# Reading a nanobody interface on a CheX-like protein

The starting design is a 120-residue nanobody (VHH) that finds no well-defined way to sit on its target, a chemotaxis phosphatase CheX-like domain-containing protein from Geodermatophilaceae. Nothing here has been measured at the bench: the structures and all effects on binding are computed.

Target sequence: MTTAQTQAQPVSTLLDPATVQSIADEVWPSLVGDGEAFVPVPVAPPAEVVSAWVDIVGPWTGSVVLTCSPATARALTENVLMSRPPAVVDDEDVADALGELANVLGGNIKSVLPGESRLGLPRIGTAPPRGRLDDVCALVGQWRGDFLTITVQGTAPHPSGTEVPQ

Starting nanobody: QLQLQESGPGLVKPSETLSLTCTVSGGSSISNPYFWSWIRQPPGKGLEWIGHIFNGEDIAYNPSLKNRVTISVDTSKNQFSLKLSSVTAADTAVYYCARQDVVSGEIDSRGQGTLVTVSS

Numbering runs sequentially along each chain, without an antibody scheme. Every mutation is in the nanobody, and each mutant is built on the running best and compared with it.

## The three CDR loops

Pro33Trp in CDR1, paired with Ser104Val in CDR3, comes out behind the starting design in the prediction. Both add hydrophobic surface, but the nanobody cannot be placed reliably before or after, so there are no contacts to explain the drop.

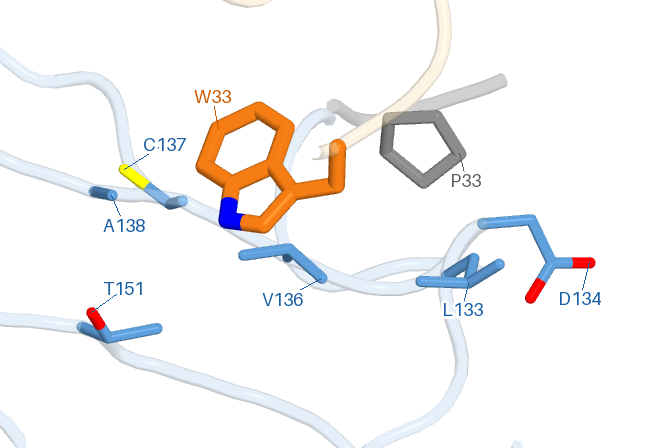
Pro33Trp, with the old side chain in gray, the new one in orange, and target residues including Leu133, Val136 and Ala138 in blue. Each close-up shows one of several predicted models, with close polar atoms joined by dashes; only those that persist from model to model count as bonds in the text.

Phe54Arg in CDR2 with Val102Ile in CDR3 is also inferior by the score. One trades an aromatic ring for a positive charge and the other adds a carbon. The binding mode is still unresolved, leaving the cause open, and the starting design stays.

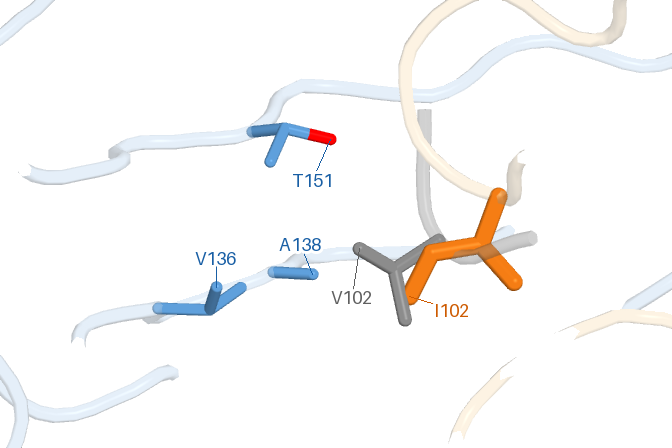
Val102Ile with target residues Val136, Ala138 and Thr151.

Gly105Val, alone in CDR3, is expected to be a far stronger binder. The nanobody now has a defined position, with Val105 nestled against the target's Pro45, Val49 and Phe147. Valine probably supplies a hydrophobic anchor that glycine cannot, and its branched side chain may also stiffen the loop. This mutant becomes the running best.

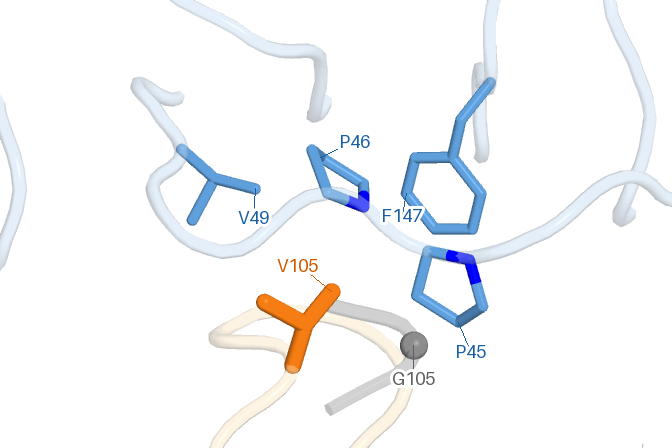
Gly105Val with the target's Pro45, Pro46, Val49 and Phe147.

Gly27Phe in CDR1 is predicted to be tolerated, with essentially no change. Neither residue holds a lasting contact with the target, which suggests that extra hydrophobic surface is of little use without a partner. Gly27 stays.

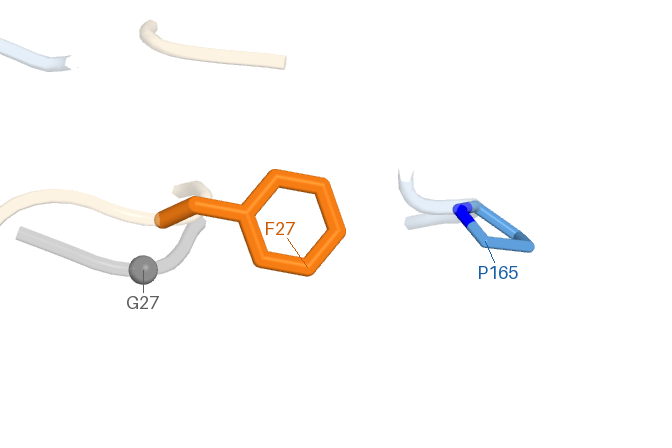
Gly27Phe shown with target Pro165.

Combining Phe54Leu with Ser104Trp gives an expected weaker binder. Phe54 lies against the target's Ala138 and Val140, whereas leucine keeps only Val140. Ser104 just grazes target Val49, while tryptophan reaches target Ala127, Pro128 and Arg130, and the nanobody's Val103 picks up target Val65. The new contacts may fail to repay the lost ring, or tryptophan may be too bulky. Neither mutation is kept.

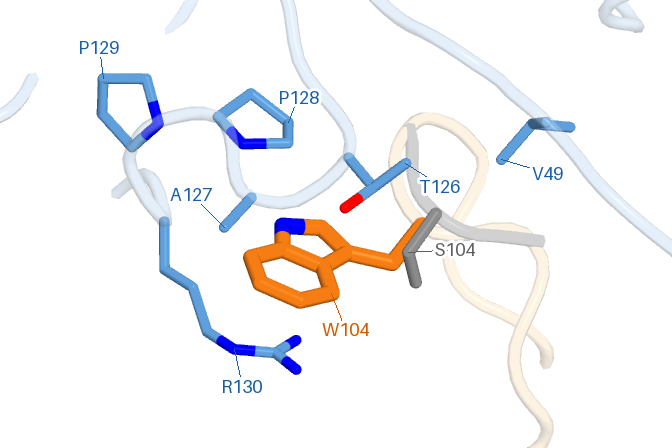
Ser104Trp with target Val49 and the stretch from Thr126 to Arg130.

## CDR2 at the target's Pro42 loop, and the start of CDR3

Ala60Ser together with Asp101Gly is predicted to be severely damaging. Position 60 rests on target Pro42 either way, and position 101 has no persistent target contact, so the contacts do not account for the loss. One possibility is that Asp101 supports the shape of CDR3 and glycine loosens it.

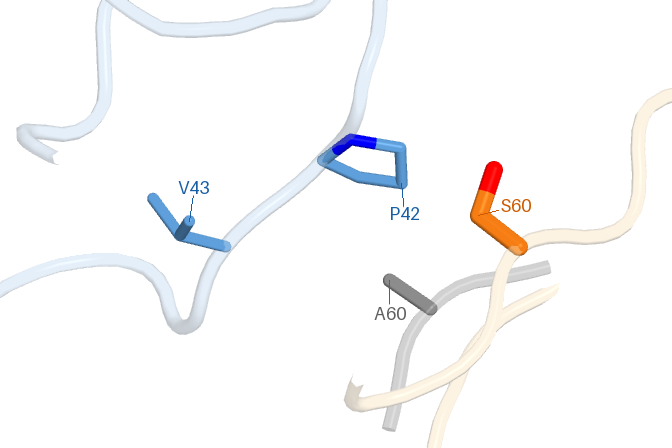
Ala60Ser beside the target's Pro42 and Val43.

On its own, Ala60Tyr falls behind the running best in the prediction. Tyrosine meets the same target Pro42 as alanine and gains no other partner. Its large ring seems to be more than this spot can use.

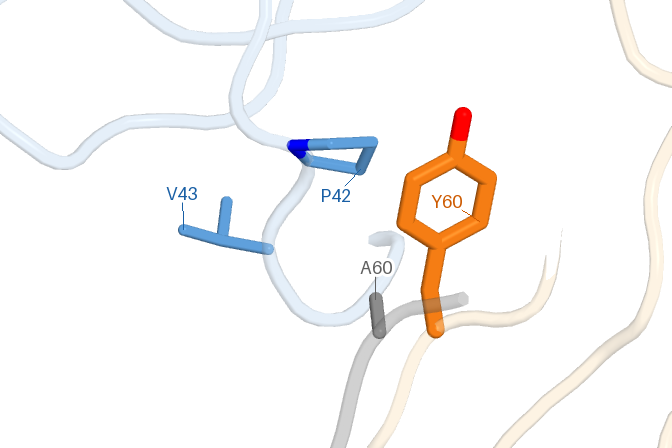
Ala60Tyr beside target Pro42 and Val43.

The Ala60Glu and Val102Leu mutant is inferior by the score. Glutamate still lies on target Pro42, which offers nothing to balance a charge. Val102 brushes the target's Ala138, Phe147, Thr149 and Thr151, and leucine makes similarly faint contact with Val136, Ala138 and Thr149. Either the charge or the altered shape could be responsible. The running best still carries only Gly105Val.

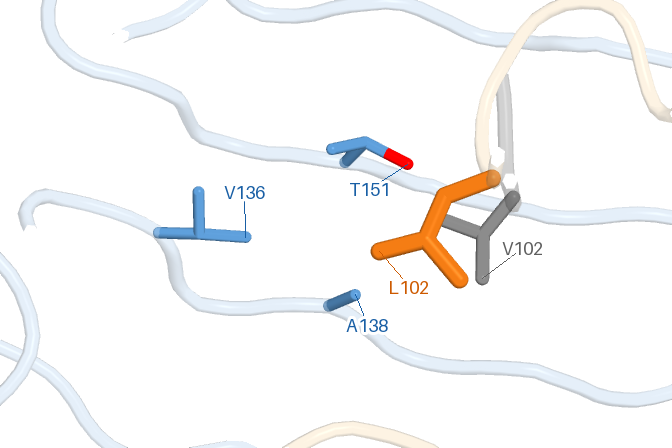
Val102Leu with the target's Val136, Ala138 and Thr151.

## Against the target's strands

Val103Lys comes out far behind in the prediction. Valine makes a backbone hydrogen bond to target Thr67 and sits against Pro128 and Thr151. Lysine keeps that bond and the Thr151 contact, loses Pro128, reaches target Val65 and hydrogen-bonds to target Gln153. However, the whole nanobody shifts, and its framework Trp49 loses contact with target Val43. Accommodating a long, charged side chain apparently costs more than the new hydrogen bond returns.

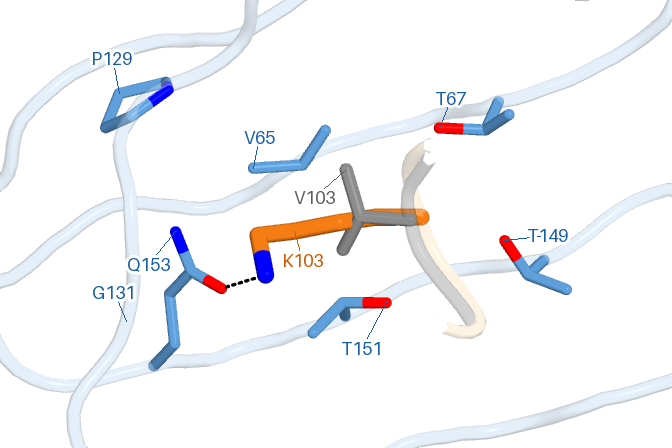
Val103Lys among target residues including Val65, Thr67, Thr151 and Gln153.

With Phe35Asn in CDR1, the nanobody is expected to be a much weaker binder. The phenyl ring spans the target's Pro45, Val140 and Phe147, and the small, polar asparagine holds on to none of them. Since Val105 also meets target Pro45 and Phe147, the two nanobody residues probably form a shared hydrophobic core. Phe35 is retained.

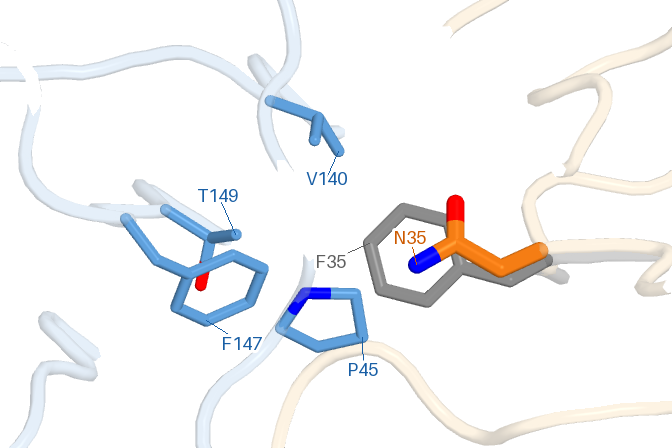
Phe35Asn with target Pro45, Val140, Phe147 and Thr149.

## The target loops around Pro42, Pro128 and Leu133

Ala60Val plus Ser104Thr is predicted to be advantageous. Where alanine meets only target Pro42, valine covers Pro42, Val43 and Ala44. Threonine exchanges serine's glancing contact with target Val49 for packing against target Pro128. Elsewhere, the nanobody's Asp58 gains target Pro42 and its Trp49 gives up target Val43. Both new side chains are small and beta-branched, and they plausibly fill gaps without crowding, though their contributions cannot be separated. Both enter the running best.

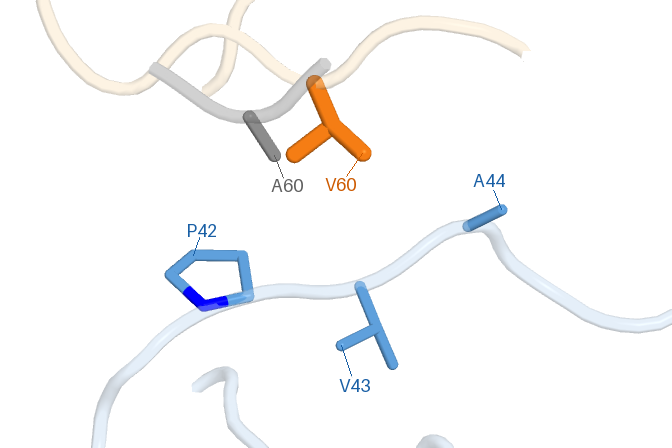
Ala60Val along the target's Pro42, Val43 and Ala44.

Arg99Val with Val103Leu, both in CDR3, is inferior by the score. Position 99 loses its light touch on target Leu133. Leucine reproduces what Val103 does in this background, contacting target Val65, Pro128 and Thr151 and keeping the backbone bond to Thr67. The nanobody's Asp108 even gains a salt bridge to target Arg130. These contacts offer no clear reason for the decline, and the pair is dropped.

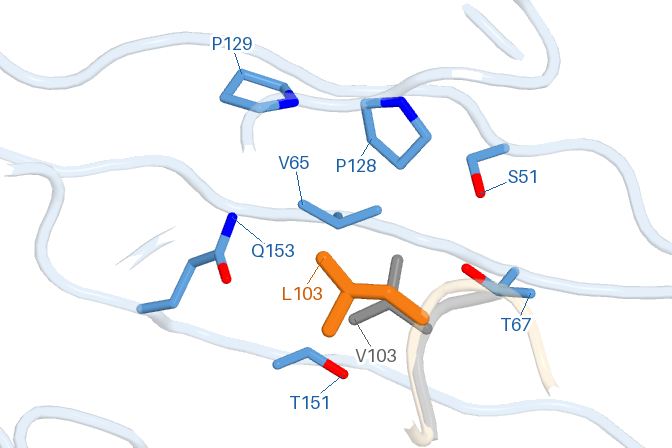
Val103Leu among target residues including Val65, Thr67, Pro128 and Thr151.

Arg99Tyr comes out about level in the prediction. Tyrosine lies more fully against target Leu133 than arginine does. The nanobody's Tyr34 gains a hydrogen bond to the Leu133 backbone and a contact with target Val136, while its Val102 settles against target Thr151. A busier interface thus need not mean tighter predicted binding, and Arg99 stays.

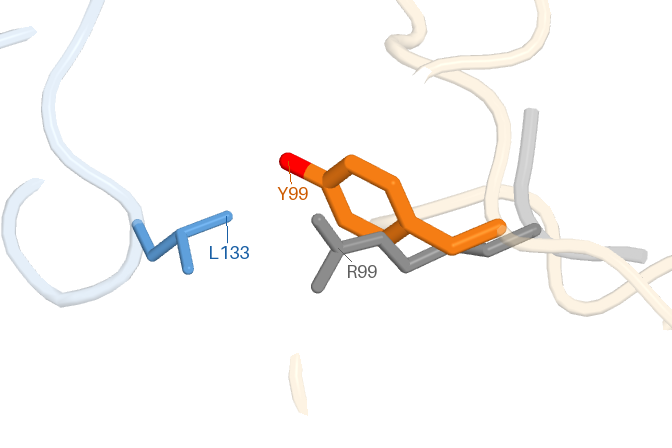
Arg99Tyr next to target Leu133.

Tyr34Phe in CDR1 with Ile59Thr in CDR2 is superior by the score. Position 34 leans on target Leu133 with or without its hydroxyl, and neither residue at 59 engages the target consistently, so the contacts leave the gain unexplained. Phenylalanine may suit a nonpolar neighbor better, or threonine may suit a position away from the interface. Both are carried forward.

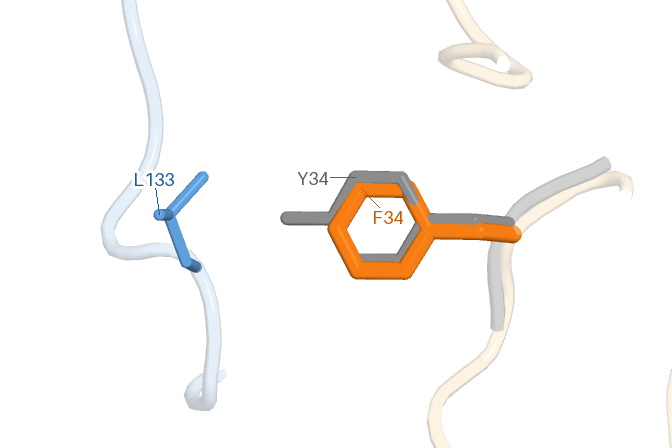
Tyr34Phe next to the target's Leu133.

## The target patches around Phe147 and Thr151

The Phe35Trp and Val103Thr mutant is expected to be a weaker binder. In the running best, Phe35 contacts target Val140 and Phe147, and tryptophan adds Pro45 and Thr149. Thr103 keeps the backbone bond to target Thr67, but replaces valine's packing against target Pro128 and Thr151 with a Val65 contact and hydrogen bonds to Thr151 and Gln153. The nanobody's Val60 also loses target Ala44. A buried hydroxyl must shed its water, so the new bonds may bring no net gain, or the larger ring may nudge the interface apart. Neither mutation is kept.

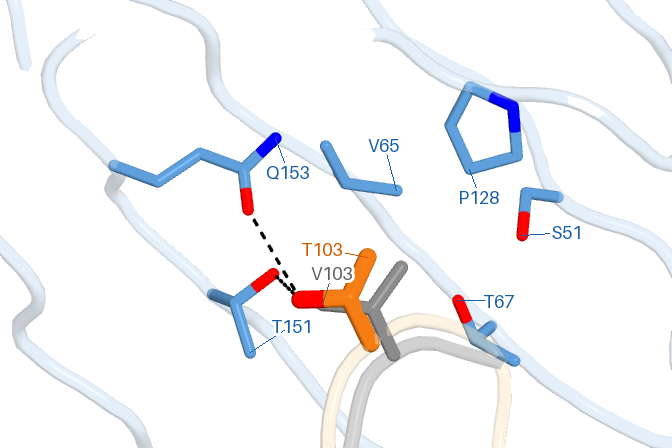
Val103Thr among target residues including Val65, Thr67, Thr151 and Gln153.

Val105Ala is predicted to be highly damaging. Valine fits closely against the target's Pro45, Val49 and Phe147, whereas alanine only skims Pro45, Pro46 and Val49 and no longer reaches Phe147. Since glycine also fares poorly here, the site appears to need enough nonpolar volume to fill it.

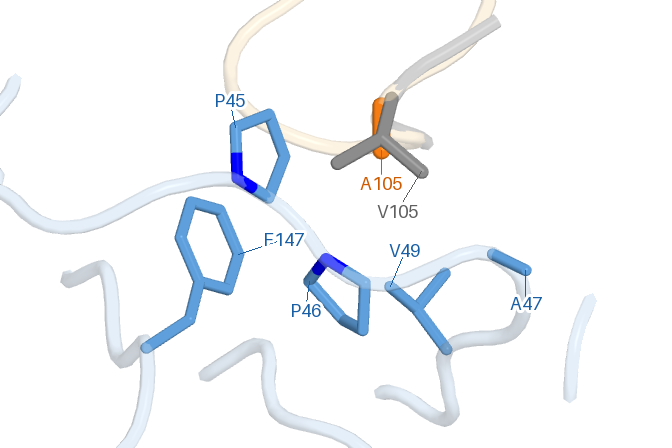
Val105Ala with target residues including Pro45, Pro46, Val49 and Phe147.

## The interface as a whole

The best design overall carries Tyr34Phe, Ile59Thr, Ala60Val, Ser104Thr and Gly105Val. It comes out far ahead of the start in the prediction, and its interface is modelled with confidence.

Final nanobody: QLQLQESGPGLVKPSETLSLTCTVSGGSSISNPFFWSWIRQPPGKGLEWIGHIFNGEDTVYNPSLKNRVTISVDTSKNQFSLKLSSVTAADTAVYYCARQDVVTVEIDSRGQGTLVTVSS

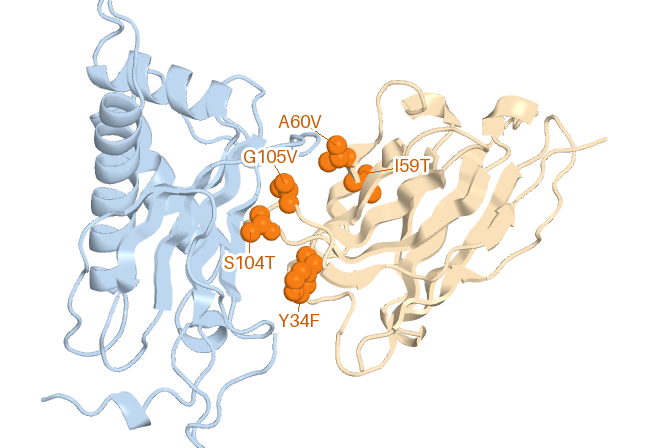
The final complex, with the target in pale blue, the nanobody in pale orange, and side chains that differ from the start as orange spheres.

Above all, the predictions favor covering the target's nonpolar patch of Pro45, Val49, Val140 and Phe147, using valine at nanobody position 105 and phenylalanine at 35. The nanobody's Trp49, His52 and Phe54 also contact this patch. On the target's strands, they favor a compact, nonpolar valine at 103, with backbone hydrogen bonds from Val103 to target Thr67 and from Val102 to target Thr149.

Around that core, the favored design has small branched residues at 60 and 104, with Val60 following the target's Pro42 to Ala44 loop. It also has Phe34 against target Leu133, accompanied by Thr59. Each of these two combinations is supported only as a pair.

The predictions argue against shrinking position 105, making 35 small and polar, putting lysine at 103, or placing a bulky ring at 60. Glycine at 101 and tryptophan at 104 are suspect too, though neither appears alone. On this surface they favor side chains sized to their nonpolar sites, and an added hydrogen bond or salt bridge is no assurance of stronger predicted binding.